The binder covers a helical face of a hemerythrin-like domain-containing protein from Methylococcaceae, where aromatic and aliphatic side chains lie among charged and polar ones. The starting design is a 66-residue minibinder with two helices and a trailing loop. Every structure and outcome here comes from computation, and no affinity has been measured.

Target sequence: MSLITWTEQLEVGVTEIDQQHQKLVQLINGLHNHMLAGDANEIMAKVLSRVIEYTGFHFSTEEQFMQQYNYPNAEKHLKEHKDLVDIAVNLQHKLESGNTHITMETMHFLQDWLQHHILGSDKELAHYLNSQGLH

Starting binder sequence: RLRALRLKRKFLRNRRNILAFRKRKAAESGGTEWREMYELRTALFDRVLARFDEEPEFFVTEDDDQ

Structure prediction before any mutation:
């Protein structure tokens, strides 16, 4: 069973952003599947690394749009990006050192954060971008 | 393959623009927050570039136009 089910309710209205959000959901669901399979922390850290790197790639798309279109709420949005990256990188370091494991609580936190970020801050950004002619 | 190269080129352009913007904001604000964001983002950009070099197809979206 997928942790996050992609539905049209998650679409924010900018095609490139929506395509990247779908991939990020797939990667998070993949991390969840590895956790359910009982994979060792070394494997979990490598899977998480791919999630972090795709997240960084995706955030560069949004940040370029925010700069290009002078998005008024850019600072708040950038702070949310930083907060997620900090959490994910810290989690990866703890996995590599053997100080933690990815649990269902961990996965629910990532699920909730991602969905709230998409439906809140990213929808707000996409609405602004639509007003500027970018779809 | 050509798509991965175009994505990497686009990513590098975005990186240049984003870092230039943040450097200007850090200078204008006088605060440490933009400087910290600049340094952290540089490290993340480096990780993404390393993934492009190791696995360029990772960032290519699989075909949604099928």
């Amino acid at each position: 069973m997928s942790l996050i089910t992609w539905t049209e309710q998650l679409e924010v209205g900018v095609t490139e952003i929506d395509q990247q959000h779908q991939k990020l959901v797939q990667l998070i669901n993949g991390l969840h599947n590895h956790m359910l399979a009982g994979d060792a922390n070394e494997i979990m850290a490598k899977v998480l690394s791919r999630v972090i790197e795709y997240t960084g790639f995706h955030f560069s798309t949004e940040e370029q749009f925010m700069q290009q279109y002078n998005y008024p709420n850019a600072e708040k949005h950038l702070k949310e990006h930083k907060d997620l990256v900090d959490i994910a990188v810290n989690l990866q370091h703890k996995l590599e050192s053997g100080n933690t494991h990815i649990t269902m609580e961990t996965m629910h936190f990532l699920q909730d954060w991602l969905q709230h970020h998409i439906l809140g801050s990213d929808k707000e950004l996409a609405h602004y971008l639509n007003s500027q002619g970018l779809h | 393959r050509l798509r991965a190269l175009r994505l990497k080129r686009k990513f590098l352009r975005n990186r240049r623009n984003i870092l230039a913007f943040r450097k200007r904001k850090a200078a204008e604000s006088g605060g440490t927050e933009w400087r910290e964001m600049y340094e952290l983002r540089t490290a993340l950009f480096d990780r993404v570039l390393a993934r492009f070099d190791e696995e360029p197809e990772f960032f290519v979206t699989e075909d949604d136009d099928q």

Each round makes substitutions in the binder and compares the variant with the reference, the best design up to that point.

Q: Round 1 makes D64→S in the binder's loop, where the aspartate has no lasting contact with the target. What is the expected affinity change?

A: None to speak of. Serine finds no partner either, so the lost charge probably matters little here. The starting design remains the reference.

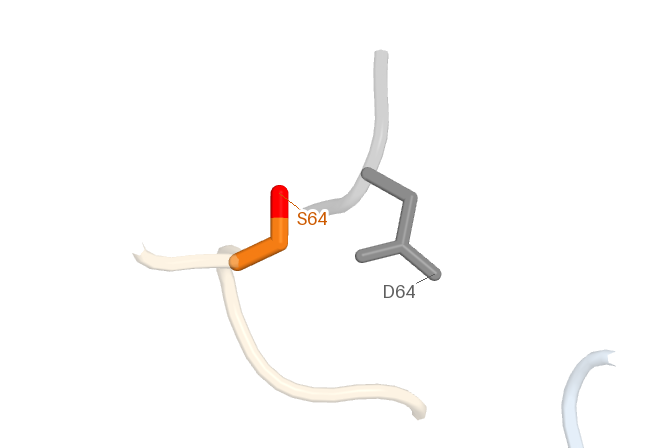
D64→S, with the old side chain in gray and the new in orange; target residues are blue in close-ups, but none is near enough to appear here. Throughout, dashed lines are the polar contacts of just the one model drawn; the text goes by what most predictions agree on, which may be fewer bonds.

Q: Round 2 makes D63→Q at another loop aspartate with no steady partner. Is the variant predicted to retain less affinity than the reference?

A: No, it holds more. The longer, neutral glutamine rests against target Q19 and hydrogen-bonds to it. Elsewhere, binder K25 gains a salt bridge to target E75, binder E33 no longer crowds that like charge, and binder F45 meets target S60. The gain may come from these adjustments as well as the new bond. D63→Q is carried forward.

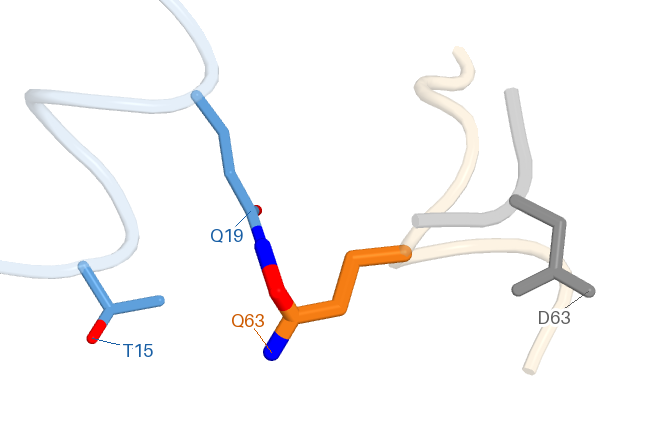
D63→Q beside target T15 and Q19.

Q: Round 3 pairs R47→N with V60→Y. In helix 2, R47 hydrogen-bonds to target S49 and Q92, lies against I52 and forms a salt bridge with E53. Loop residue V60 grazes target K23. What verdict would you predict for binding?

A: Unfavourable; predicted binding drops sharply, and the pair is discarded. N47 only brushes target E53, while Y60 still just grazes K23. Asparagine lacks arginine's reach and charge, which could explain the drop, though the tyrosine may contribute.

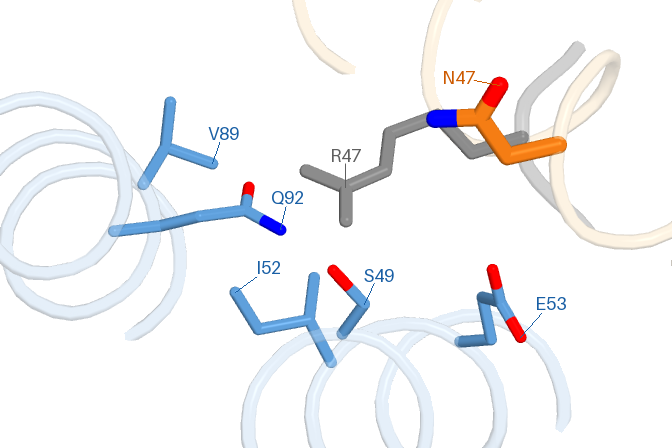
R47→N among target S49, I52, E53, V89 and Q92.

Q: Round 4 combines R47→Y with F52→I. R47 has the same network around target E53, and F52, also in helix 2, leans on target F57. What happens to modelled binding?

A: It likely goes down a long way, so the reference stands. Y47 touches and hydrogen-bonds to target E53, but the salt bridge and the bonds to S49 and Q92 are gone. Binder I52 scarcely reaches target F57. Losing either the charged network or the aromatic contact could be responsible.

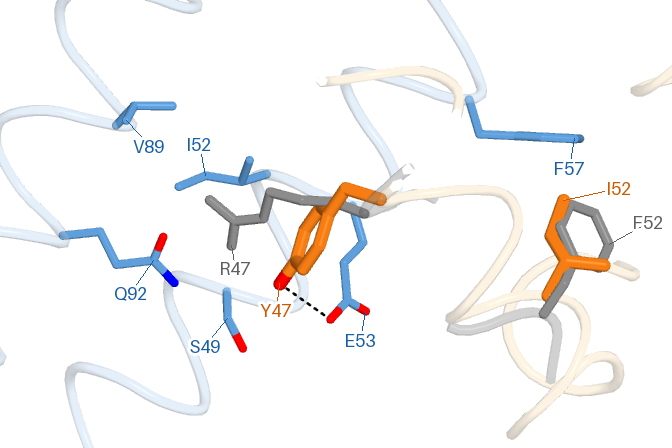
R47→Y and F52→I near target S49, I52, E53, F57 and Q92.

Q: Round 5 makes K10→A and N17→Q in helix 1. K10 forms a salt bridge with target E16, while N17 hydrogen-bonds to target Q64 and has a backbone hydrogen bond with Q67. What is the expected affinity change?

A: A decrease, and neither substitution is kept. A10 has no steady contact, and Q17 keeps only the bond to target Q64. Each position gives up a polar link, so either may account for the loss.

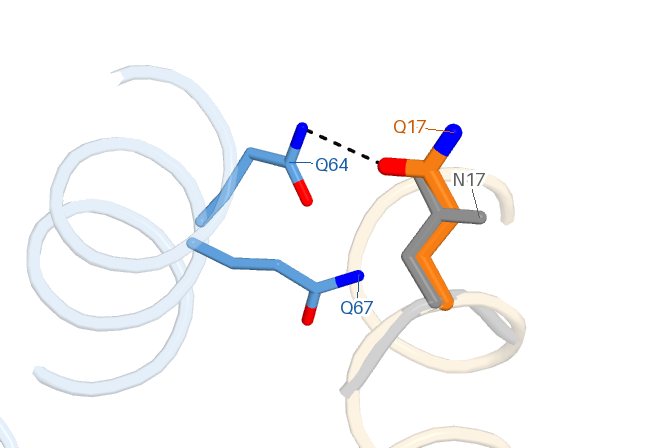
N17→Q beside target Q64 and Q67.

Q: Round 6 joins L44→E and F52→N in helix 2. L44 sits against target G56 and V85, and F52 against target F57. Is the variant predicted to retain less affinity than the reference?

A: Yes, far less, and it is dropped. The binder cannot be placed reliably, so no new contacts can be described. Putting a charge and a small amide where nonpolar side chains sat plausibly undermines the hydrophobic centre of the interface.

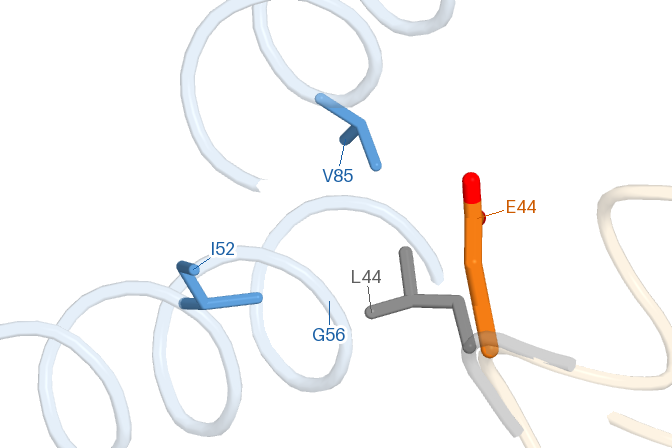
L44→E with target I52, G56 and V85.

Q: Round 7 makes F21→E and V60→S. In helix 1, F21 rests on target Q67, while V60 lightly touches target K23. What verdict would you predict for binding?

A: Unfavourable; predicted binding falls steeply, and the reference is unchanged. Neither new residue holds a contact. The binder shifts, and its K10, F11 and N14 lose their links to target E16, F57 and Q64 respectively. Losing the ring seems the likelier cause, since V60 touched so little, but the two are not tested separately.

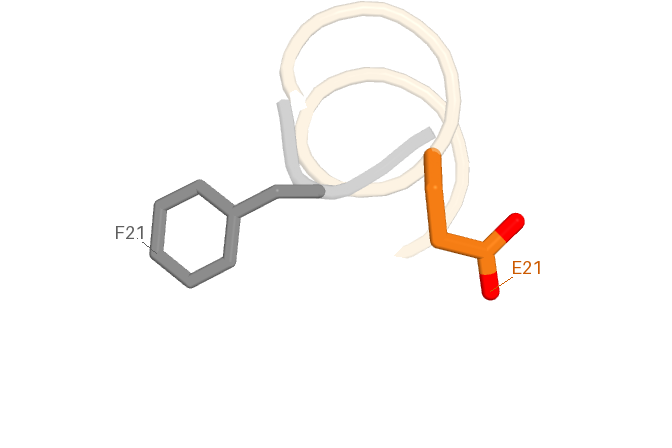
F21→E, with no target residue near enough to be drawn.

Q: Round 8 makes M37→Y in helix 2, where methionine lies against target L78 and K82. What happens to modelled binding?

A: It likely goes up. Tyrosine contacts target K82 and V85, and its broad ring may cover this partly nonpolar patch better. The binder also shifts: its L12 and R15 take over contacts with target F57, S60 and E16 from F11 and K10, so the benefit may not be purely local. M37→Y joins the reference.

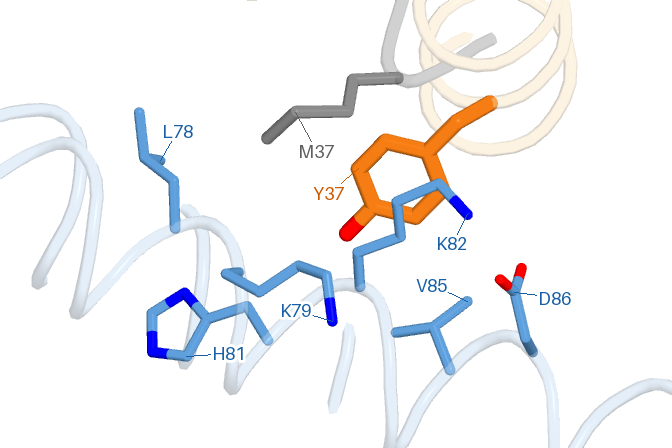
M37→Y among target L78, K79, H81, K82, V85 and D86.

Q: Round 9 makes L40→D in helix 2, where leucine now touches target V89. What is the expected affinity change?

A: A decrease, so leucine stays. The aspartate loses that contact and sits close to target D86. Repulsion between the two negative charges is a likely cause.

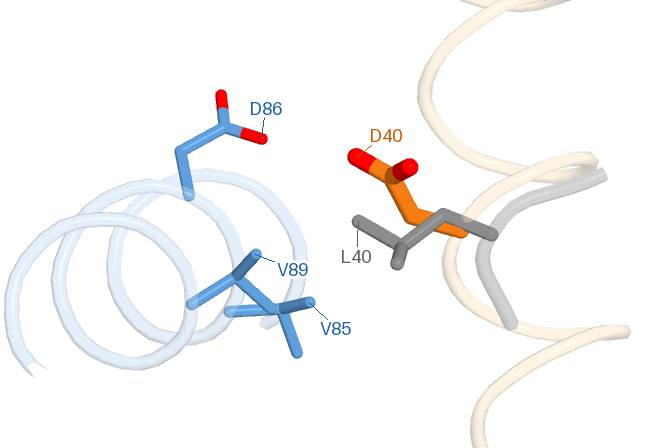
L40→D near target V85, D86 and V89.

Q: Round 10 makes I18→V and R22→L in helix 1. In the reference, I18 contacts target Q64 and R22 lies along target L78. Is the variant predicted to retain less affinity?

A: No, it holds more. V18 meets target E63 and Q64, while L22 stays on target L78, an apt nonpolar partner. The binder shifts again, with its K10 returning to target E16 and its F11 to target F57 and S60. Smaller side chains may let the helix settle better, though neither substitution can be credited alone. Both enter the reference.

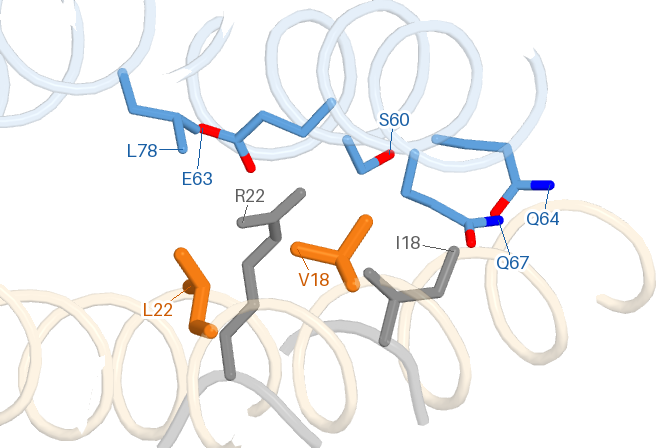
I18→V and R22→L facing target S60, E63, Q64, Q67 and L78.

Q: Round 11 makes V48→A in helix 2, where valine nestles against target E53, G56 and F57. What verdict would you predict for binding?

A: Unfavourable; predicted binding goes down, and valine is retained. Alanine makes only glancing contact with target E53. Glycine has no side chain, so the binder probably has to supply the bulk beside target G56, and a methyl group is too small.

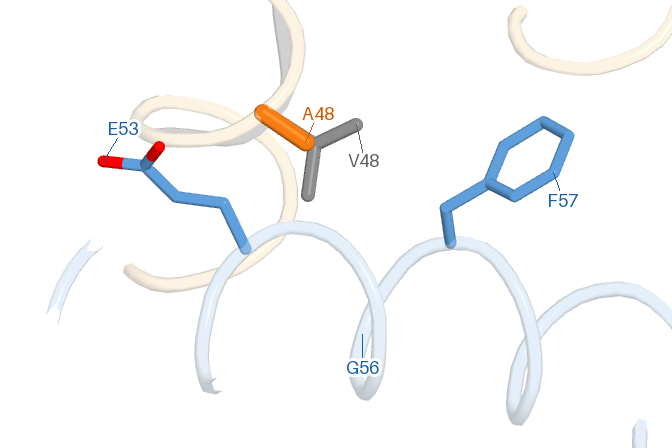
V48→A opposite target E53, G56 and F57.

Q: Round 12 makes L40→Q, with the leucine now resting on target V85 and D86. What happens to modelled binding?

A: It likely stays put, as does the reference. Glutamine touches target K82 and V85 and hydrogen-bonds to D86 and the backbone of K82, while binder K25 loses its salt bridge to target E75. Gains and losses may cancel. Set beside the aspartate result, this suggests position 40 tolerates polarity but not a short, negative side chain.

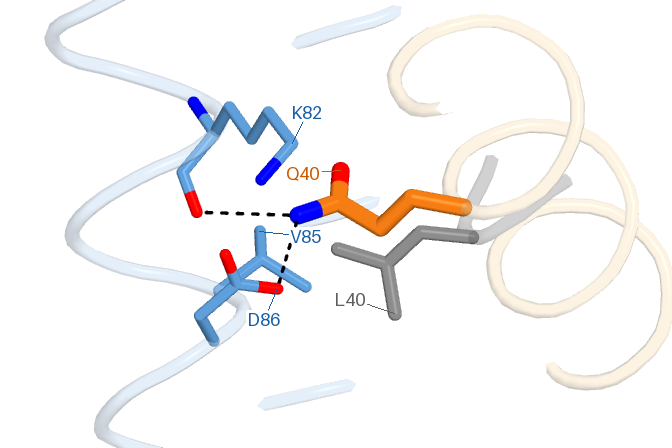
L40→Q beside target K82, V85 and D86.

Q: Round 13 combines K25→R with L40→Q. In helix 1, K25 lies against target E75 and L78 and forms a salt bridge with E75, while L40 touches target V85 and D86. What is the expected affinity change?

A: None to speak of, and neither is adopted. Q40 repeats its contacts from the previous round, and R25 has no steady partner. Since L40→Q alone is also neutral, position 25 appears to matter little, at least alongside that glutamine.

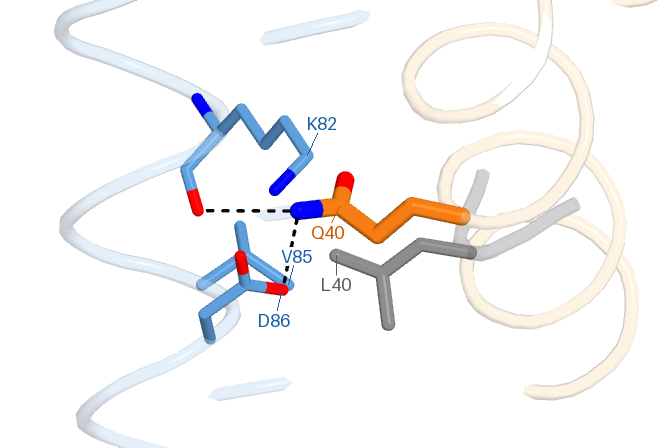
L40→Q in the double variant, with target K82, V85 and D86.

Q: Round 14 makes K10→R, replacing the lysine that pairs with target E16. Is the variant predicted to retain less affinity than the reference?

A: No, it retains about the same. Arginine forms the same salt bridge, so either positive side chain seems to serve. The reference keeps lysine.

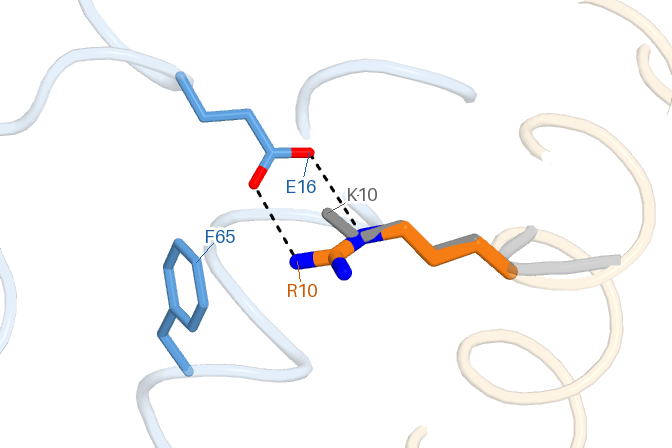
K10→R near target E16 and F65.

Q: Round 15 makes F45→L in helix 2, where the ring touches target S60. What verdict would you predict for binding?

A: Neutral; predicted binding is essentially flat, and F45 stays. Leucine contacts target G56 instead, while binder V18 picks up target S60. This spot apparently does not need an aromatic ring.

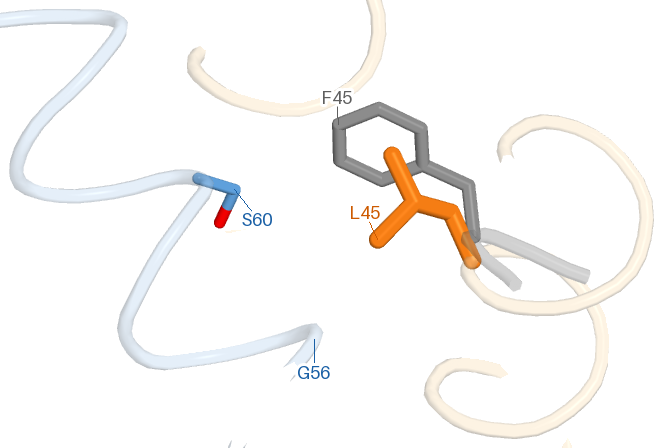
F45→L beside target G56 and S60.

Q: Round 16 makes F59→Q in the loop, where phenylalanine lies against target Y54 and F57. What happens to modelled binding?

A: It likely goes down, and the substitution is left out. Glutamine touches the same two residues, so the contacts alone do not explain the loss. A polar amide is presumably a poorer partner for two aromatic rings.

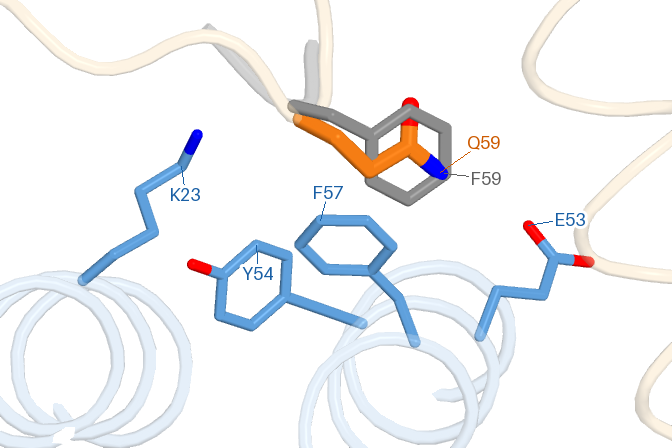
F59→Q near target K23, E53, Y54 and F57.

The best design overall comes from round 10 and carries I18→V, R22→L, M37→Y and D63→Q. It is predicted to bind far better than the start, with a confidently modelled interface. Here binder Y37 hydrogen-bonds to target E63 and touches H81 and K82, while binder Q63's early bond to target Q19 is no longer among the contacts.

Final binder sequence: RLRALRLKRKFLRNRRNVLAFLKRKAAESGGTEWREYYELRTALFDRVLARFDEEPEFFVTEQDDQ

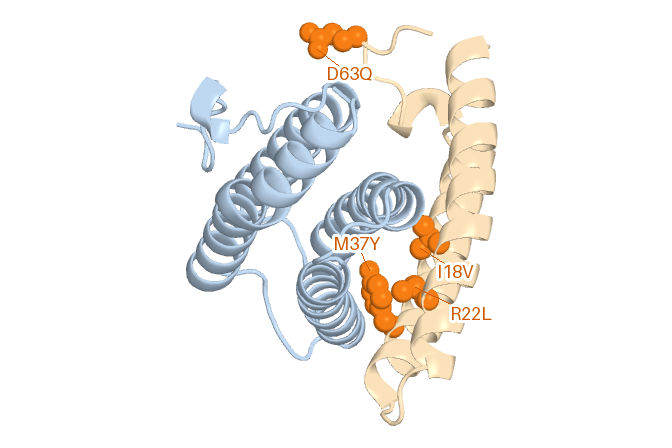
The final complex, with the target pale blue, the binder pale orange and the side chains that differ from the start as orange spheres.

The predictions favor a binder that covers the target's I52, Y54, G56, F57 and V85 with nonpolar side chains. Binder V48 and F59 have the most direct support, since shrinking the first or making the second polar lowers predicted binding. Binder L44, F52 and F21 also look worth keeping, though they change only in paired substitutions. Tyrosine is favored over methionine at binder position 37, and V18 with L22 is favored as a pair facing target E63, Q64 and L78.

Around these contacts, the predictions favor a long, positive side chain at binder position 47 for target E53, S49 and Q92, and lysine or arginine at 10 for target E16, although the losses at both come from double variants. Glutamine is preferred to aspartate at binder position 63. Position 40 accepts leucine or glutamine, 45 accepts phenylalanine or leucine, and 25 and 64 appear tolerant. The changes to avoid are an aspartate beside target D86, too little bulk over target G56, and polar replacements for the binder residues that cover the target's aromatic patch.